Scientist: The target is a GNAT family acetyltransferase: MKIEQAKTRDHPTLISLWEASVRATHHFLPEAEIDVLKPLILEHYFAAVDLVCARDETGIAGFCGVHDGNIEMLFLAPEARGRGIGRLLVAHAISRQGATRVDVNEQNAQALGFYQRMGFVVTGRSPLDGQGKPYPLLHMVLADFEKV

The starting minibinder is: SKQEEENRATLLIFAKLFEILDYLIKINGGKIREFLKKIKKILQRILREFLKKLYGLLFAGQQ

Folding the sequences together gives this model.
């Protein structure tokens, strides 16, 4: 498993991986929403973040996007979960991509626990948007910033 | 629902704005092109904040 910068030619694979991961983990998203999001992410969002991927002999198992010190994207292929690949990607984000912050959905206790084990602590909480959605974001910051 | 339709319409507006902006960047050069690239970065930031607020889980919370 190698962590390497994603190339533009990888983007079609990354959006397919994103879709598979979202369908497996975000069951609340309507099909029509995923269809609109795919081209926006593929064509305009991937270019806006520092993308790295975890690659082995079978292909890309996951990817992480960092922007302005914030982890913006972390997605694993459904079949690649539970192999420590998320930890490798986040460790790289911290050590090589300058990541110090991440936002986690409050209801995603598994992700919250994962980032806490990676050294992040909750420092704030965003309220529901103006539409009353029940899933506020927890803002997390890397607690031991001096080890950088 | 009506809110879901409005959200989808907003995303389609972002898609159209990016299309127009990419075209303008393509046909201009020099300082105009660099200014348009700055505008594109602002638009990308606005889209990112909209996606975070609307879909929270899309960009965080992985194993």
């Amino acid at each position: 498993m190698k962590i390497e910068q994603a190339k533009t030619r990888d983007h079609p694979t990354l959006i397919s991986l994103w879709e598979a991961s979202v369908r497996a983990t975000h069951h609340f998203l309507p099909e029509a929403e995923i269809d609109v999001l795919k081209p926006l992410i593929l064509e305009h969002y991937f270019a806006a973040v520092d993308l790295v991927c975890a690659r082995d002999e079978t292909g890309i198992a996951g990817f992480c996007g960092v922007h302005d010190g914030n982890i913006e994207m972390l997605f694993l292929a459904p079949e690649a979960r539970g192999r420590g690949i998320g930890r490798l990607l986040v460790a790289h984000a911290i050590s090589r991509q300058g990541a110090t912050r991440v936002d986690v959905n409050e209801q995603n206790a598994q992700a919250l626990g994962f980032y806490q084990r990676m050294g992040f602590v909750v420092t704030g909480r965003s309220p529901l948007d103006g539409q009353g959605k029940p899933y506020p974001l927890l803002h997390m910051v890397l607690a031991d910033f001096e080890k950088v | 629902s009506k809110q879901e339709e409005e959200n989808r319409a907003t995303l389609l507006i972002f898609a159209k704005l990016f299309e127009i902006l990419d075209y303008l960047i393509k046909i201009n050069g020099g300082k105009i092109r660099e200014f348009l690239k700055k505008i594109k970065k602002i638009l990308q930031r606005i889209l990112r904040e909209f996606l975070k607020k609307l879909y929270g889980l899309l960009f965080a919370g992985q194993q």

All structures and binding outcomes here are computed rather than measured.

What happens with serine in place of the binder's Gln63?

Colleague: The calculation has no real preference. This is the end of the binder's tail, and neither version settles reliably on the target, so the starting design remains our template.

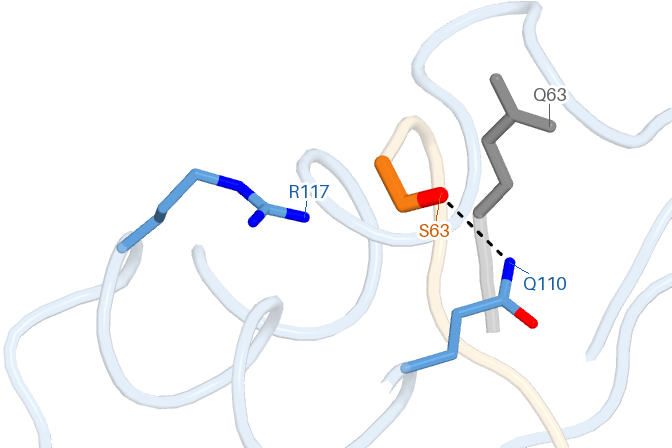
Serine in place of Gln63, with the old side chain gray, the new one orange, and target residues Gln110 and Arg117 blue. Throughout, dashed lines are the polar contacts of just the one model drawn; a bond that most other predictions lack is treated as absent in the text.

Scientist: And aspartate in place of Glu4, in the first helix?

Colleague: It ranks about the same. The side chain shortens but keeps its charge, and the binder's placement stays uncertain.

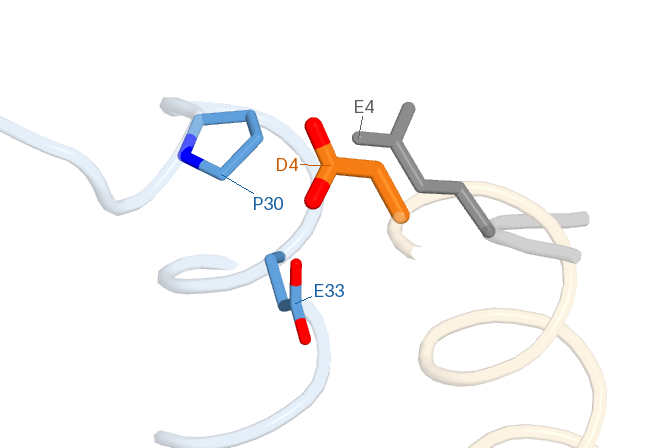
Aspartate in place of Glu4, with target Pro30 and Glu33.

Scientist: What about asparagine in place of Phe59, in the second helix?

Colleague: It is neither favored nor disfavored. A small polar group replaces an aromatic ring, but without a dependable binding arrangement, that says little about the position.

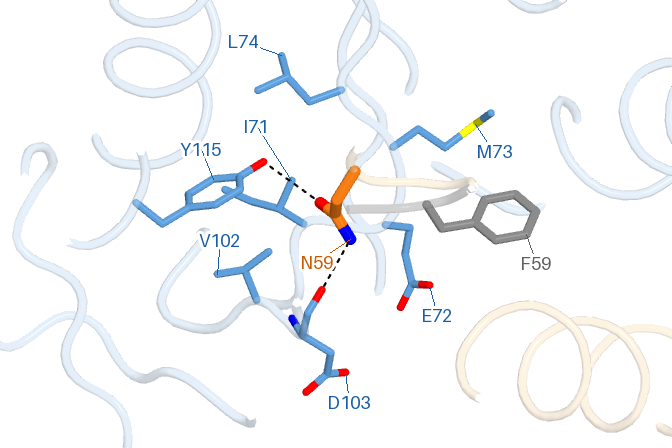
Asparagine in place of Phe59, with target Met73, Leu74 and Asp103.

Scientist: Next door, arginine in place of Ala60?

Colleague: The calculation strongly favors it, and this candidate becomes the template. The binder now has a credible placement, with Arg60, at the end of the second helix, lying against the target's strand residue Asp103 and hydrogen bonding to its backbone. Arginine's reach and hydrogen bond donors probably supply an anchor that alanine cannot.

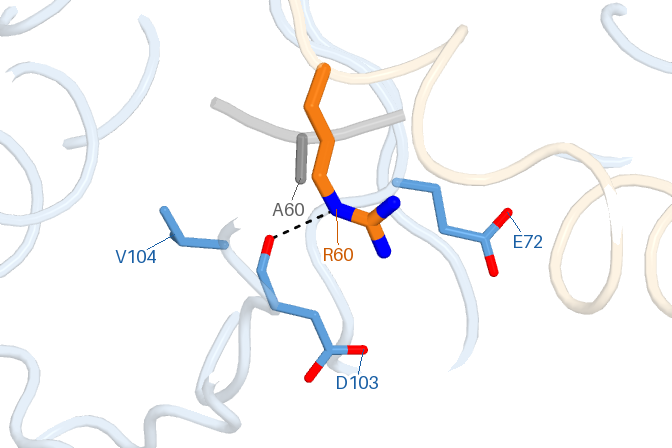
Arginine in place of Ala60, with target Glu72, Asp103 and Val104.

Scientist: How does aspartate in place of Gln62, in the tail, fare?

Colleague: It is strongly disfavored. Gln62 rests against target Arg81, whereas the aspartate meets target Leu76 and the binder shifts. Binder Tyr55 gains contact with target Leu29, but binder Arg8, Leu57 and Leu58 lose their respective links to target Glu33, Asn105 and Trp18. The shorter, charged side chain seems to disturb the wider fit.

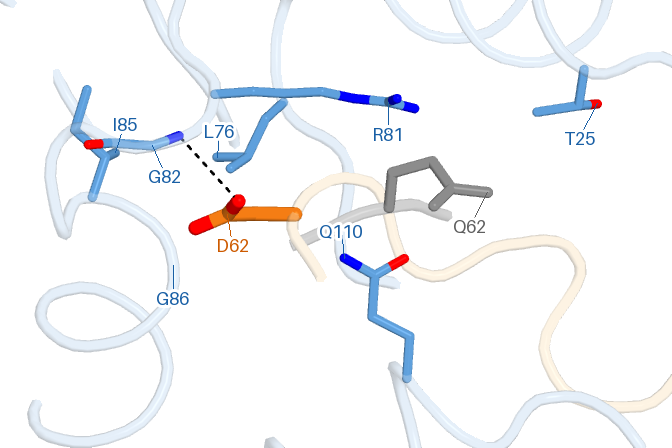
Aspartate in place of Gln62, with target Leu76 and Arg81.

Scientist: Phenylalanine in place of Lys53, in the second helix?

Colleague: That is disfavored. Lysine only grazes Gly130 in a target loop, while the ring sits against it. The closer contact does not explain the setback, and Lys53 stays.

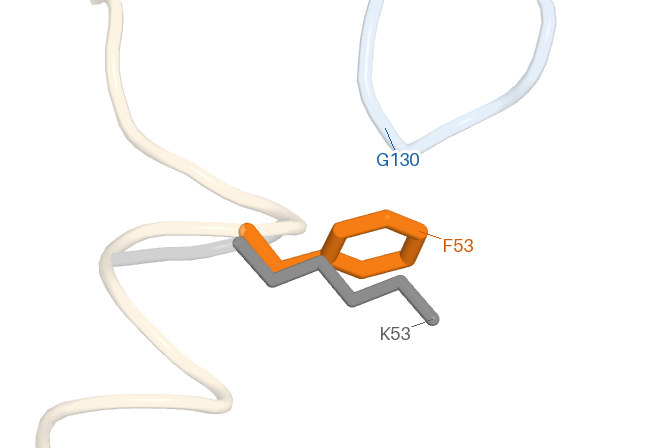
Phenylalanine in place of Lys53, with target Gly130.

Scientist: What does asparagine in place of Gln44 do, earlier in that helix?

Colleague: The calculation disfavors it heavily. Gln44 lies against the target's helical His44 and hydrogen bonds to it, while with asparagine the binder has no reliable placement. Both carry an amide, so glutamine's extra length is probably what matters.

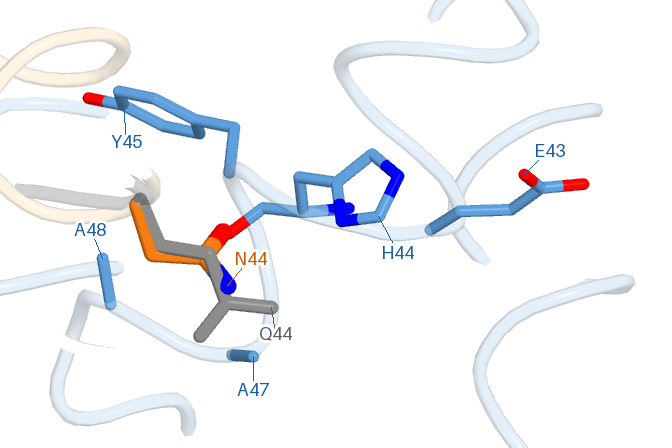
Asparagine in place of Gln44, overlaid on the template's placement, with target His44 and its neighbors.

Scientist: And lysine in place of Gly61, where the tail begins?

Colleague: It is disfavored by a wide margin. Gly61 makes a backbone-to-backbone hydrogen bond with the target's strand residue Leu74, whereas lysine merely brushes target Asn108. Binder Lys52 picks up contact with target Glu72, but binder Arg48 loses its packing there. The binder's Arg8 salt bridge and Leu58 backbone hydrogen bond also go. Glycine's small size or flexibility may let the tail approach the strand.

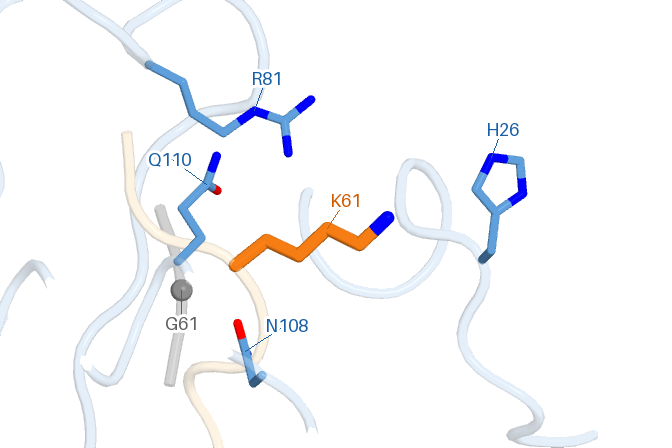
Lysine in place of Gly61, with target His26, Arg81 and Asn108.

Scientist: What about glutamate in place of Arg45, in the second helix?

Colleague: This change is favored and joins the template. Arginine has no lasting contact with the target, while glutamate hydrogen bonds to His67 on a target strand. Binder Lys52 also settles against target Glu72 and is no longer close to the like-charged target Arg101. Both the new bond and reduced repulsion could contribute.

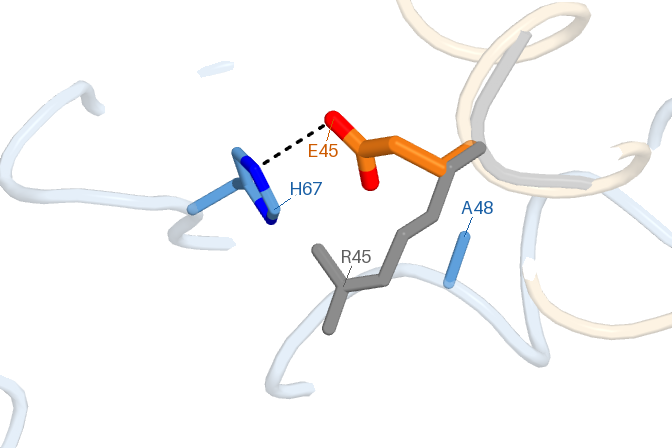
Glutamate in place of Arg45, with target Ala48 and His67.

Scientist: Back at position 59, isoleucine in place of Phe59?

Colleague: The calculation favors it, so it carries forward. Both residues nestle against the target's hydrophobic Ile41, Tyr45 and Met73, but the nearby hydrogen bonds rearrange. Backbone pairing with target Leu74 passes from binder residues 59 and 61 to Arg60, which also trades its bond to target Asp103 for one to Asn105. Binder Lys52 gains a salt bridge with target Glu72. The smaller, branched side chain may fill the same patch while letting its neighbors sit better.

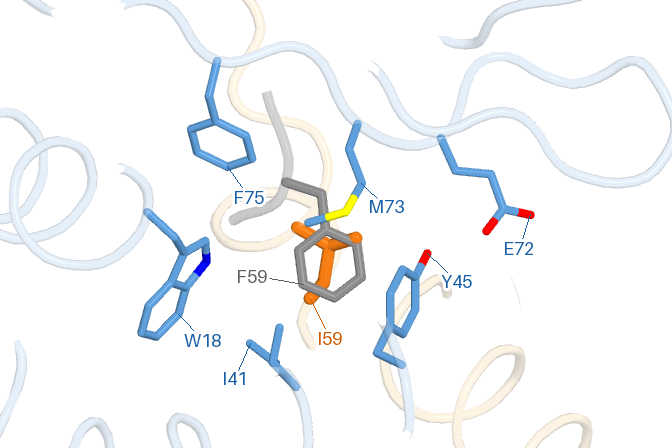
Isoleucine in place of Phe59, with target Ile41, Tyr45 and Met73.

Scientist: Arginine in place of Tyr55, a helical turn earlier?

Colleague: That candidate is strongly disfavored. Tyrosine hydrogen bonds to target Glu33 and lies against it and Leu37. Arginine meets target Tyr135 instead, and the binder moves. Some contacts form, including binder Phe14 and Phe18 with target Leu40, but binder Glu45, Leu47 and Arg48 lose theirs with target His67, His44 and Ala48. A ring with a polar tip seems better suited to this partly hydrophobic, partly acidic surface.

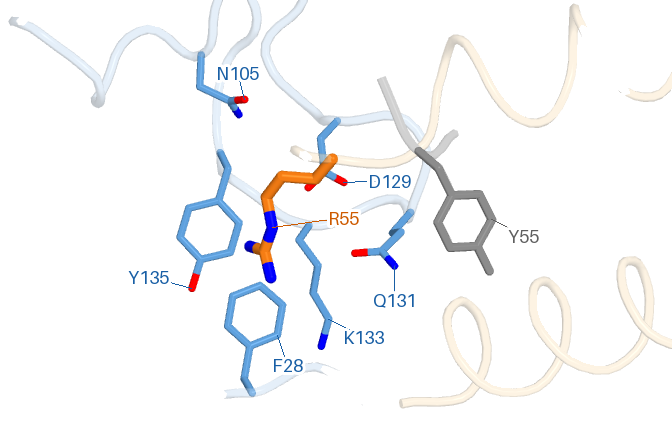
Arginine in place of Tyr55, with target Gln131, Lys133 and Tyr135.

Scientist: How about serine in place of Gln44?

Colleague: It is disfavored, and glutamine stays. Serine loses the hydrogen bond to target His44 and only skims that residue and Ala48. As with asparagine, the side chain appears too short.

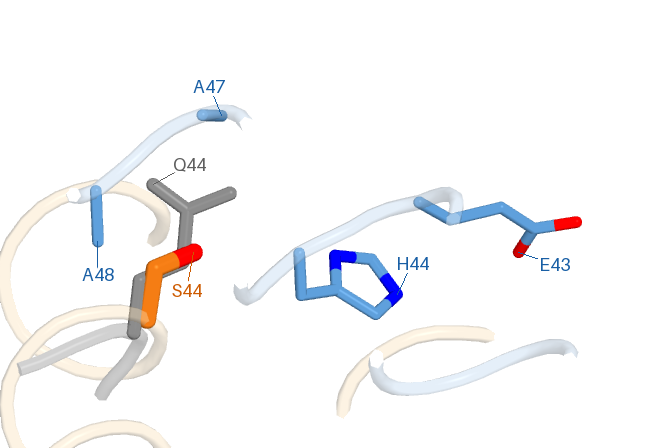
Serine in place of Gln44, with target His44 and Ala48.

Scientist: Leucine in place of Lys40, on the same helix?

Colleague: The calculation is essentially indifferent. Either residue only just reaches target His44. Binder Phe18 gains contact with target Leu40, but the template keeps lysine.

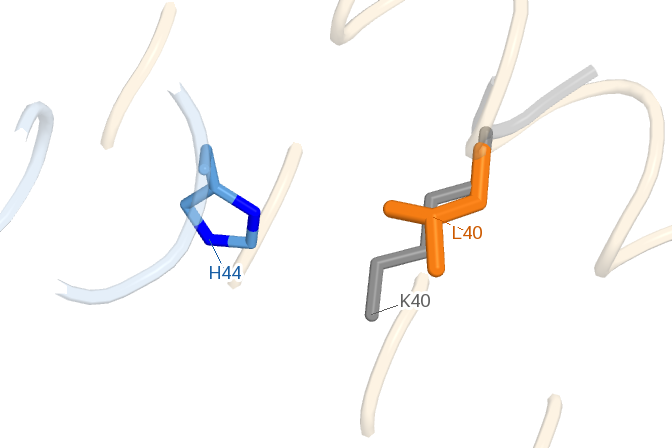
Leucine in place of Lys40, with target His44.

Scientist: What comes of phenylalanine in place of Arg8, in the first helix?

Colleague: It is favored, giving a new template. Arginine forms a salt bridge with target Glu33 and touches Val36. The ring gives up that bridge and spreads across Ala32, Glu33 and Val36 on the target helix, while binder Phe14 and Phe18 meet target Leu40. Broader nonpolar contact plausibly outweighs the lost charge pair.

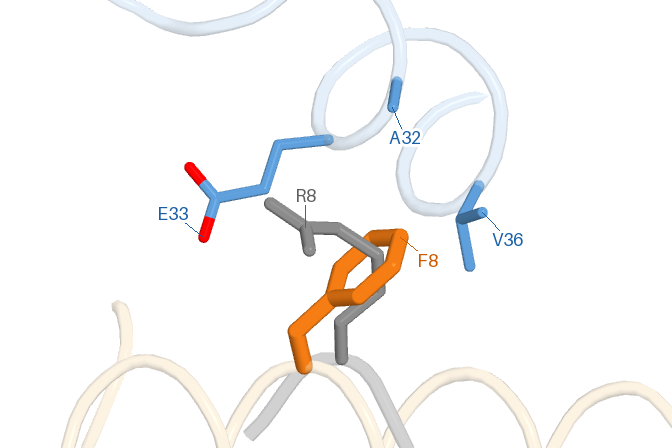
Phenylalanine in place of Arg8, with target Ala32, Glu33 and Val36.

Scientist: And arginine in place of Glu4?

Colleague: It comes out about level, so Glu4 remains. Reversing the charge exchanges a salt bridge with target Lys133 for one with target Glu33, which loses its hydrogen bond to binder Tyr55. The gains and losses may roughly cancel.

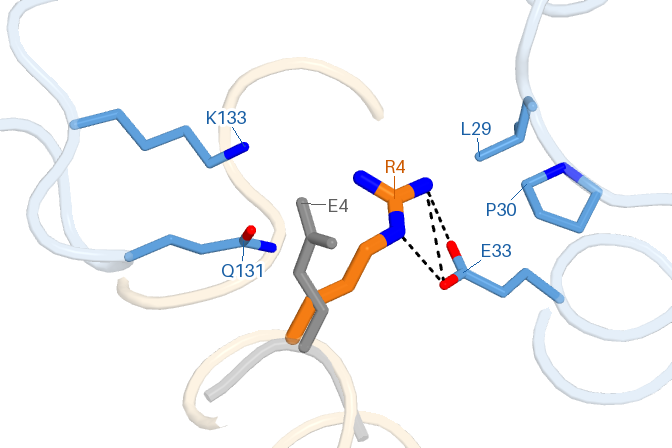
Arginine in place of Glu4, with target Glu33 and Lys133.

Scientist: Tyrosine in place of Leu54, in the second helix?

Colleague: Neither is clearly favored, and leucine is retained. The backbone hydrogen bond to target Gln131 survives, while side chain packing moves from that residue to Gly130. Binder Gln3 now touches target Gln131. This loop seems to tolerate either bulky residue.

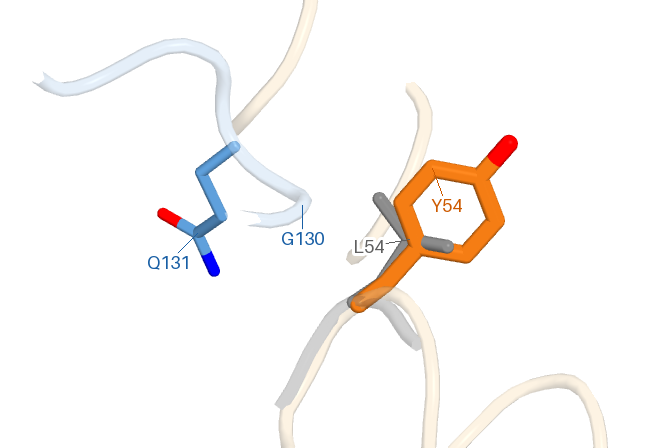
Tyrosine in place of Leu54, with target Gly130 and Gln131.

Scientist: What about tryptophan in place of Gly61?

Colleague: The calculation disfavors it. In this template glycine lightly touches target Leu74 and Phe75, and tryptophan adds only glancing contacts with target Ser21 and Thr25. Together with the lysine result, that suggests the tail does better with a small, flexible residue here.

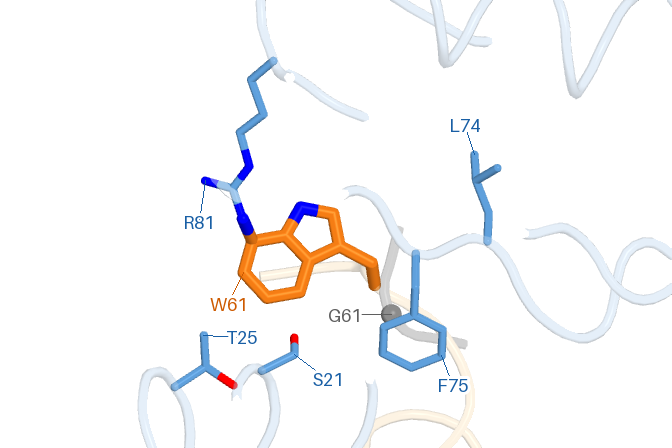
Tryptophan in place of Gly61, with target Ser21, Thr25, Leu74 and Phe75.

Scientist: Phenylalanine in place of Leu57, late in the second helix?

Colleague: That makes little difference, and the template is unchanged. The ring keeps leucine's contact with target His26 and adds Gln131, which binder Gln3, Glu4 and Asn7 also reach. However, binder Leu54 loses its packing there and Lys52 loses its salt bridge with target Glu72, perhaps offsetting the gains.

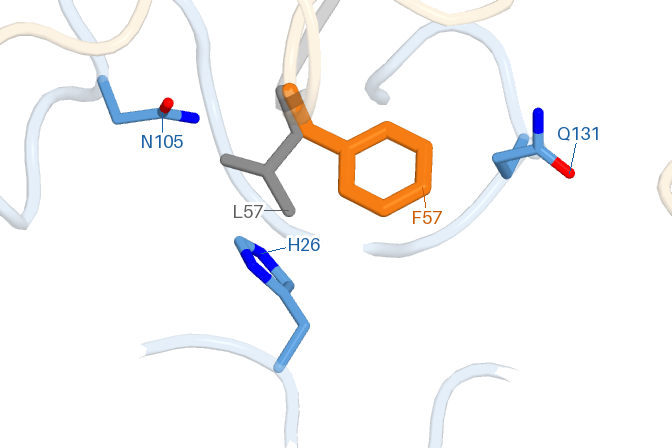
Phenylalanine in place of Leu57, with target His26, Asn105 and Gln131.

Scientist: And asparagine in place of Arg48, in the same helix?

Colleague: This change is disfavored. Arginine stretches across target Tyr45, Ala48, Val49, His67 and Glu72, with a hydrogen bond to His67 and a salt bridge to Glu72. Asparagine keeps only Tyr45 and bonds to the backbone of target His44. Binder Lys52 gains contact with target Tyr45, but binder Phe14 and Phe18 leave target Leu40. Both length and positive charge probably count here.

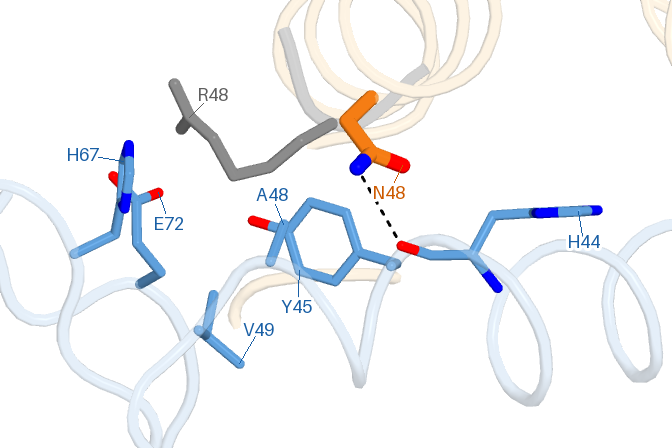
Asparagine in place of Arg48, with target His44, Tyr45, His67 and Glu72.

Scientist: Which candidate ranks best overall?

Colleague: The one with arginine in place of Ala60, glutamate in place of Arg45, isoleucine in place of Phe59 and phenylalanine in place of Arg8. It is strongly favored over the start, and its interface is predicted with confidence.

Its sequence is: SKQEEENFATLLIFAKLFEILDYLIKINGGKIREFLKKIKKILQEILREFLKKLYGLLIRGQQ

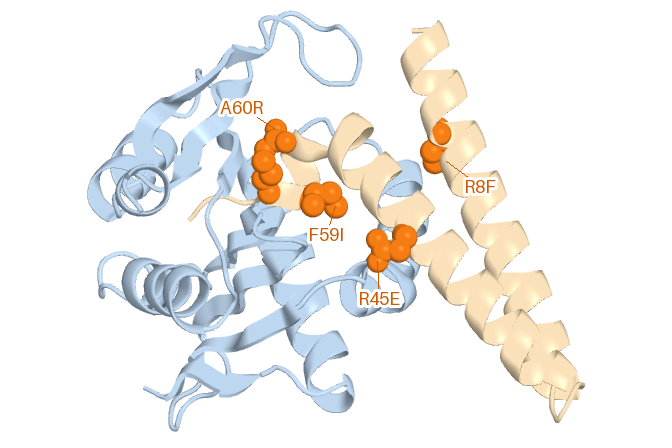
The whole final complex, with the target pale blue, the binder pale orange and side chains that differ from the start as orange spheres.

Scientist: So what does this target want from a binder?

Colleague: The predictions favor hydrophobic side chains along the target's helices. The binder's Phe8, Leu11, Leu12, Phe14 and Phe18 cover the surface around target Val36 and Leu40. On the binder's second helix, Leu47, Leu51 and Leu58 extend that packing, Ile59 fits against target Ile41, Tyr45 and Met73, and Tyr55 offers both a ring and a hydrogen bond.

They also favor polar side chains long enough to reach their partners: binder Gln44 for target His44, Glu45 for target His67, Arg48 for target Glu72, and Arg60 for target Asp103 and Asn105. Glycine suits binder position 61, between the residues whose backbones pair with target Leu74.

Binder positions 4, 40, 54 and 57 tolerate the changes tried, without clear gain. The predictions argue against shortening binder residue 44 or 48, adding bulk at 61, or placing phenylalanine at 53, arginine at 55 or aspartate at 62.